# Mutating a minibinder against thymidylate kinase

The target is thymidylate kinase: MDTAARGLFIVLLGIDGSGKTSLLSELSDNNLTTVSWRELRHHELPSVMAPDAPTDVKNRLSDLPRAMFIGGHIVAQYEHLVRPNVTAGRNVLLDSYWYKVLAKERLVGRTHPALDELRLLLPVPDAVVLLDVDPRTAWARKNASCTPYEHFDDPAGRRAGFIRFQQRLRERWEDDLRDHPAVYRLDGERGFDTVLTSLRDTVELCTVPRLPSLEALS

The starting binder is: MKYKLTSPDGKYELKIKEEIEDLKPGSEFDGILIDKKDKKKKLKVNAILYENMRKKDKKKEDTRYIVANSYEDDGKKKKFKKPIIFQAIKV

Modelled complex:
């Protein structure tokens, strides 16, 4: 039986301090559901998936249990928050998905093949939106502070470690998204309302069938 | 202008002063919306350019979209109920 058209699965990607959380909180409406990175606290699974467990728990785990902990969170987000909305015809804008955590795990030297195996169980998103923010701007937005999972150890100090780490994230994403058919880059340093409009426009663009190109004119 | 900016449903055309190759993603600019069914109906709009950035596709004009969110009515800015999207089609 042919059901109503499914909604779109879109991922919002940006460095730490880029403002994704604030944008996601303002975007949700009747036809667009947003899911932040920590969005499981208010569901039946939060204690098991440890969104509210001490953040150092995963740091004490060996690589395989760590991969299962991290991957399980994303799988739960998809299964409980993304798929039901998409099936019901609502668009979903998900914070980061696999892209950010895979890059971070590589940068900290803790990646494990099981994390990629879990990723392959889930679909490729219909589009990825890159919120482009200079790491120096992001550092200022975080009030000159960051968590251990947001910086390298650097002899020149925490700011230098943060900037270098976030630059490496951006570089990794350019590579990871090389073959994705629908990637949109937005200037995240513009005013909040301008960026919000740009995100809404991008979601709308994803709903439009691709116009014929040069082939249609020949 | 060497591009025709046409809505997906074929109803509207957009005229702009800028060269589309010279616009940066996120650029905001004014244009004239033309109803192709009634070409006497012209409407001043404000629009933003977006680009789908794919490394396999080096033809930027094929990946560029323009979204008109607002228009001018009697000197006052108003928002469209639904934004109008245009794709650049080389002519």

Every structure and binding outcome here is a computational prediction, and none has been measured.

## The binder's sheet and nearby loops

The first variant combines I to T at position 34, E to I at position 51, Y to L at position 65 and I to L at position 85. Predicted affinity decreases sharply, so the starting design remains the reference. There, binder Y65 rests against target Y184 and L205, and binder I85 against target E204, L205 and V208. Binder E51 only grazes the target, and I34 makes no lasting contact. The variant cannot be placed reliably. Disturbed packing around target L205 is a plausible cause, but no mutation can be singled out.

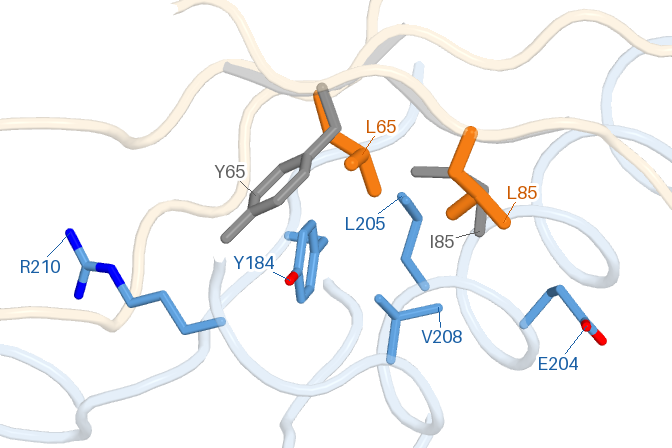
Y to L at position 65 and I to L at position 85, overlaid on the reference pose, with old side chains gray, new ones orange and target residues including Y184, L205 and V208 blue. The close-ups each come from a single predicted structure, whose polar contacts are dashed; the description keeps to bonds found in a majority of the models.

With L to I at position 23, the binder is predicted to bind better, and this variant becomes the reference. Neither side chain holds a contact with the target, so the interface offers no direct explanation. The β-branched isoleucine may alter the shape of its loop.

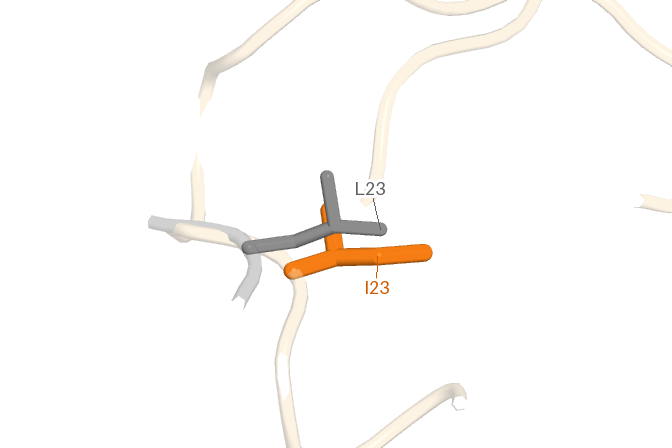
L to I at position 23, with no target residue near enough to show.

Next come E to G at position 51, V to Y at position 67, P to R at position 83 and Q to Y at position 87. The modelled interface deteriorates badly, and the set is dropped. In the reference, binder V67 and P83 lie against D201 and E204 of a target helix, while binder E51 and Q87 touch the target only lightly. No dependable binding mode emerges for the variant. Larger side chains might crowd the helix, or glycine might loosen the binder's strand.

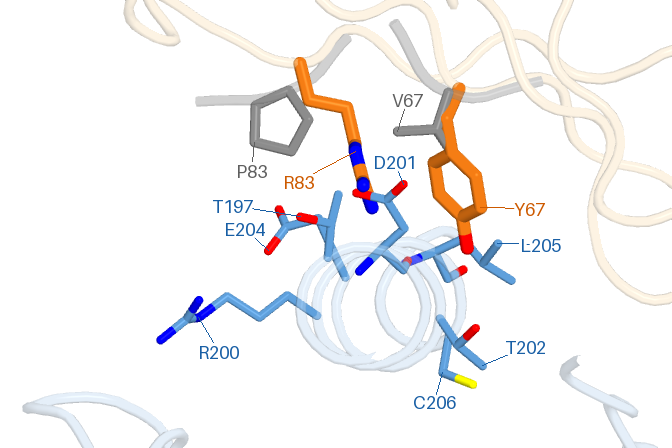
V to Y at position 67 and P to R at position 83, overlaid on the reference pose beside target D201, E204 and L205.

Changing R to G at position 54 is predicted to boost binding, and the mutation is kept. The arginine has no stable partner on the target, whereas the glycine brushes target H180 through V183. Elsewhere, binder Q87 gains a hydrogen bond to the backbone of target P209. Glycine's small size and backbone freedom may let this loop settle closer.

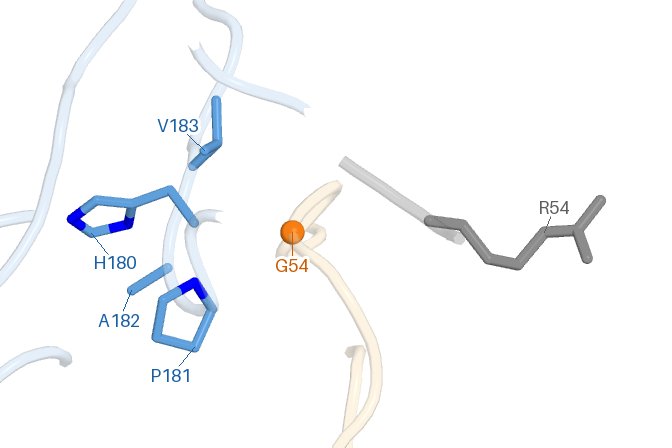
R to G at position 54 near target H180 through V183, with the old binder overlaid on the new pose.

Together, T to I at position 6, P to N at position 8, K to Q at position 58 and N to H at position 69 increase predicted affinity, and all four join the reference. Binder H69 retains the asparagine's hydrogen bond to target D201 and adds packing against target T197 and D201, as a polar ring is suited to do. Binder I6 just reaches target L211, N8 sits against target V208 as the proline does, and position 58 stays out of steady contact. The histidine is an appealing explanation, but its effect is not isolated.

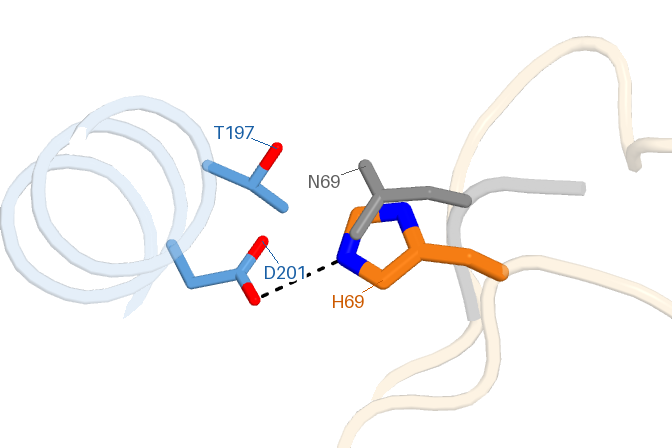
N to H at position 69 beside target T197 and D201.

## Loops facing the target's strand and C-terminal stretch

A variant with E to F at position 51, N to S at position 52, D to A at position 62 and K to R at position 90 is predicted to bind much worse and is set aside. Binder N52 hydrogen-bonds to the backbone of target P181 and V183 and lies against A182 and Y184; serine keeps only the Y184 contact. Binder A62 loses the aspartate's salt bridge and backbone hydrogen bond with target R210, while positions 51 and 90 remain peripheral. New salt bridges, from binder K55 to target D179 and binder E61 to target R210, apparently cannot compensate. Either loss, at 52 or 62, could matter.

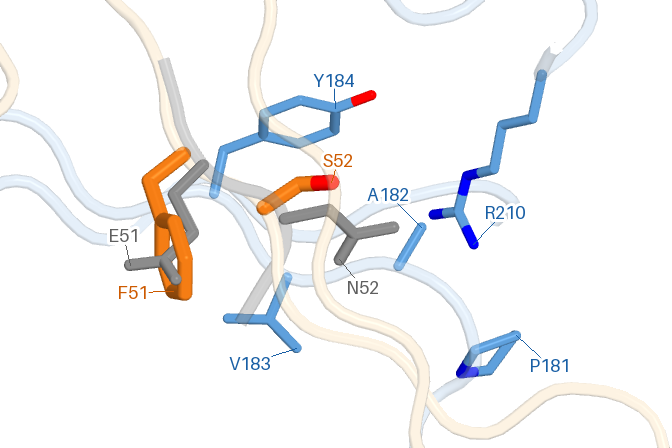
E to F at position 51 and N to S at position 52, with target P181 through Y184 and R210.

Combining N to Y at position 8, G to W at position 54, K to Y at position 82 and Q to Y at position 87 is predicted to diminish binding greatly, so the reference stands. Its Q87 hydrogen-bonds to target R210 and the backbone of P209 and L211, a network tyrosine would struggle to reproduce. Tryptophan may also be too bulky where binder G54 approaches the target. Binder N8 meets target V208, and binder K82 skims target E204. With no trustworthy pose for the variant, the cause stays uncertain.

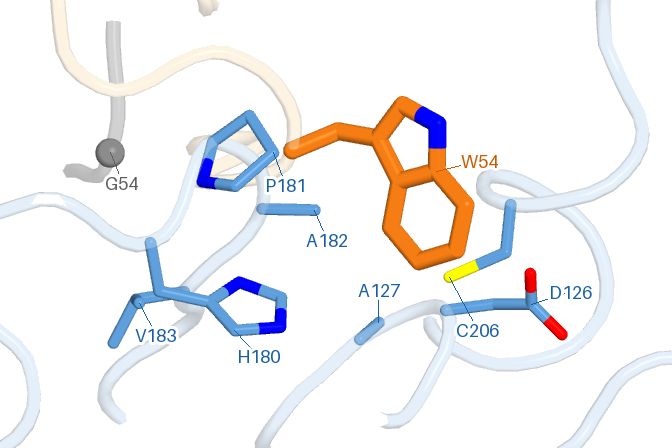
G to W at position 54, overlaid on the reference pose near target H180 through V183.

On its own, N to M at position 8 decreases predicted affinity and is not kept. Both residues lean on target V208, so the contacts do not explain the drop. A greasier side chain next to a hydrophobic target residue is not automatically an advantage.

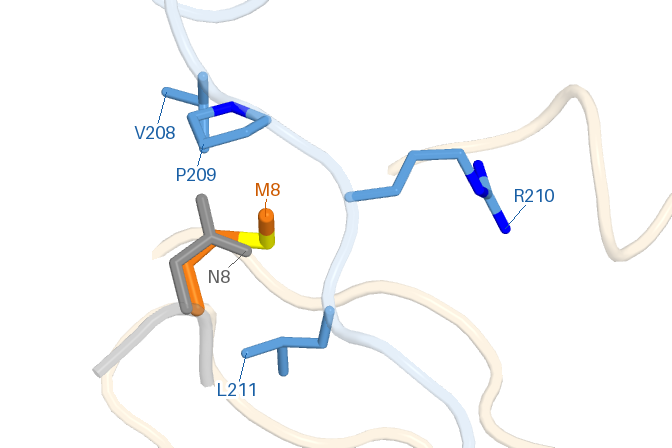
N to M at position 8 beside target V208 through L211.

After K to D at position 56, the modelled interface deteriorates, so lysine stays. This loop lysine hydrogen-bonds to the backbone of target R178, while aspartate finds no lasting partner. Binder K55 picks up contacts with target D179 and H180, suggesting that the loop shifts to a less favorable arrangement.

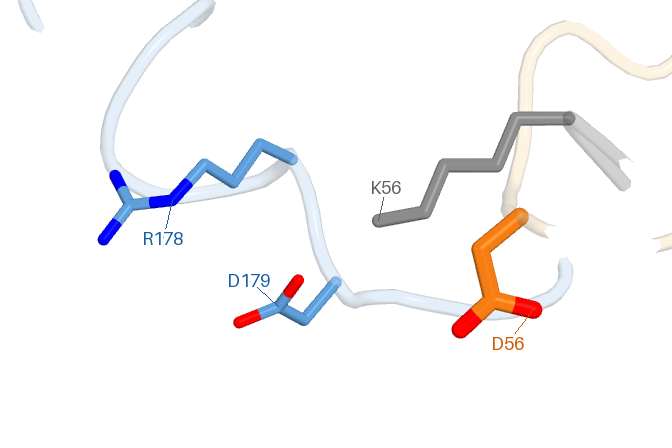
K to D at position 56 near target R178 and D179.

Mutating N to P at position 52 causes a large decrease in predicted affinity, and the reference is unchanged. Proline still touches target Y184 but loses the hydrogen bonds to the backbone of target P181 and V183. It has no hydrogen-bond donor and also restricts the loop. This single mutation supports the idea that binder N52 is an anchor.

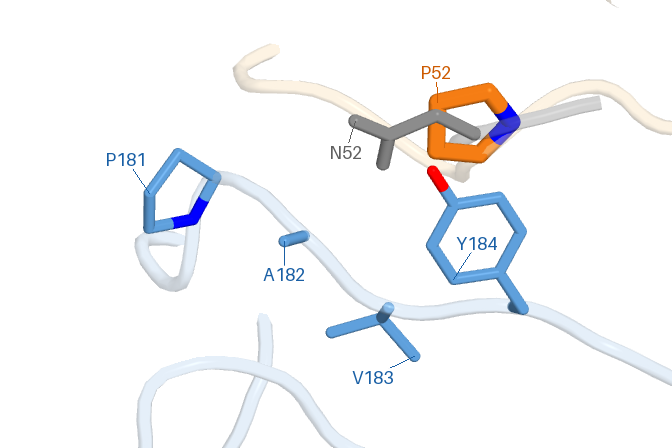
N to P at position 52 against target P181 through Y184.

## The binder's first strand

Swapping K to L at position 4 leaves predicted affinity about the same, and it is not carried forward. Leucine packs against target L214, which lysine hardly reaches. The hydrophobic pairing is chemically reasonable, but seems to add little this near the target's chain end.

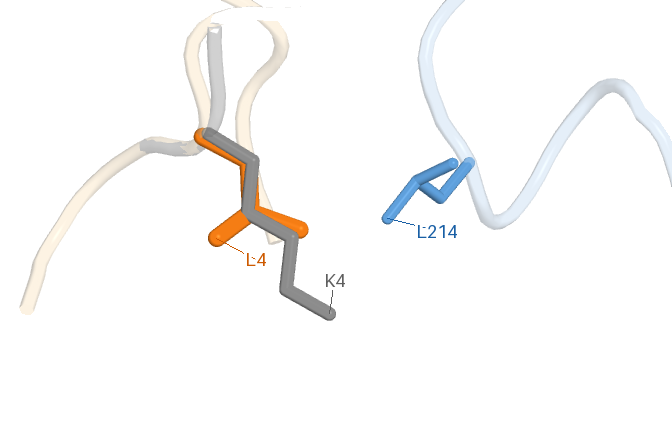
K to L at position 4 beside target L214.

## The loop along target P181 to R185

With M to P at position 53, the binder is predicted to bind far worse, so methionine remains. Binder M53 forms a backbone-to-backbone hydrogen bond with target V183. Proline, which lacks a backbone NH, only rests against that residue. Losing this pairing probably outweighs the packing that binder V67 gains on target L205.

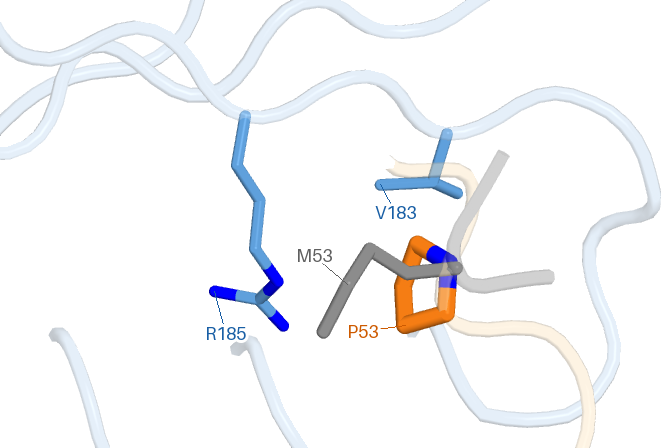
M to P at position 53 beside target V183 and R185.

Changing N to W at position 52 is predicted to diminish binding severely, and the variant is rejected. It has no convincing placement on the target, so its contacts cannot be read. The large indole presumably cannot stand in for a compact amide bonded to the backbone of target P181 and V183, which fits the results with serine and proline.

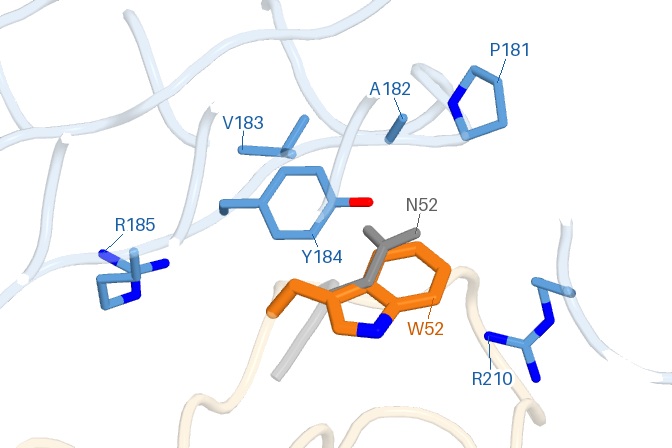
N to W at position 52, with target P181 through R185 and R210.

Another variant carries E to D at position 51, G to P at position 54, K to R at position 55 and E to Q at position 61. Predicted affinity decreases steeply, and none is adopted. In the reference, binder E51, G54 and K55 make glancing contacts along target H180 to Y184, and the backbone of binder E61 hydrogen-bonds to target R210. The variant's pose is unresolved. Proline may forbid a loop shape that glycine allows, though the other mutations could contribute.

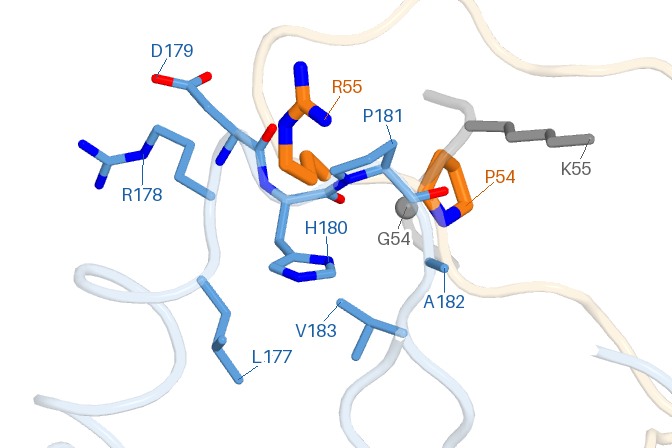
G to P at position 54 and K to R at position 55, overlaid on the reference pose near target L177 through V183.

The variant with K to R at position 56 is predicted to bind worse and is discarded. Arginine gives up the bond to target R178 for packing and backbone pairing with target P181 and a hydrogen bond to Y184. Binder K55 also gains contacts with target D179 through P181. As with aspartate, the loop appears to rearrange, so neither positive charge nor extra contacts seem sufficient.

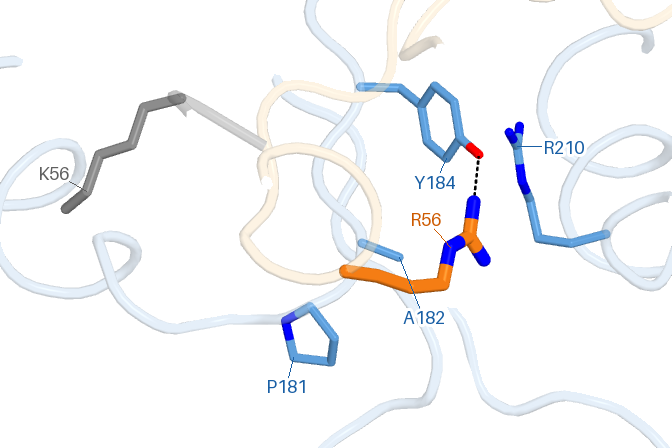
K to R at position 56 near target P181, A182, Y184 and R210, with the old binder overlaid on the new pose.

For M to L at position 53, predicted affinity is essentially unchanged, and the reference keeps methionine. Leucine preserves the backbone hydrogen bond with target V183 and adds packing against target V183 and R185. Set beside proline, this suggests that the backbone matters more here than the side chain.

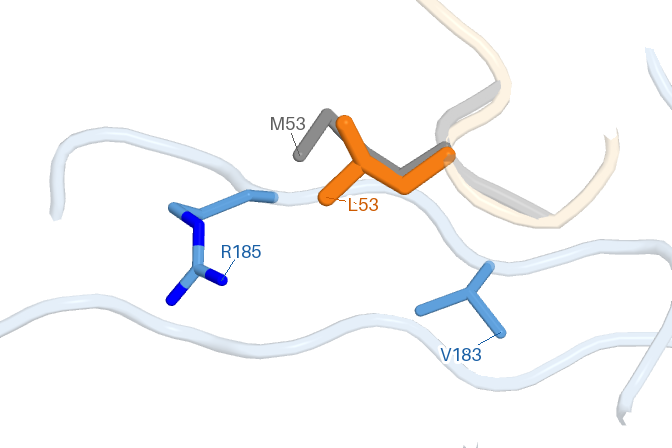
M to L at position 53 beside target V183 and R185.

## The whole interface

The best design carries T to I at position 6, P to N at position 8, L to I at position 23, R to G at position 54, K to Q at position 58 and N to H at position 69. It is predicted to bind far better than the start, with a confidently modelled interface.

Its sequence is: MKYKLISNDGKYELKIKEEIEDIKPGSEFDGILIDKKDKKKKLKVNAILYENMGKKDQKKEDTRYIVAHSYEDDGKKKKFKKPIIFQAIKV

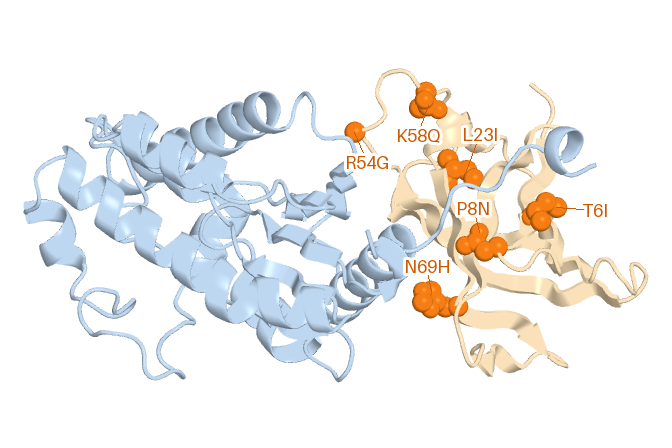
The final complex, with the target pale blue, the binder pale orange and side chains that differ from the start as orange spheres.

The predictions favor a binder loop that hydrogen-bonds to the target's backbone between R178 and V183. That means asparagine at 52, a residue with a free backbone NH at 53 (methionine or leucine), glycine at 54 and lysine at 56.

Against the target helix, the favored design covers L205 with binder Y50, Y65 and I85, and hydrogen-bonds to target D201 through binder Y50 and H69. Further along, acidic D62 and polar Q87 of the binder engage target R210, while hydrophobic I89 and V91 meet target L214. These roles rest on modelled contacts, since none of these positions is mutated alone.

The predictions argue against proline at binder positions 52 or 53, tryptophan at 52, aspartate or arginine at 56, and methionine at 8. More tentatively, they disfavor bulky or rigid residues at 54 and tyrosine at 87. Overall, they favor preserving the loop's hydrogen bonds to the target backbone over simply adding contacts.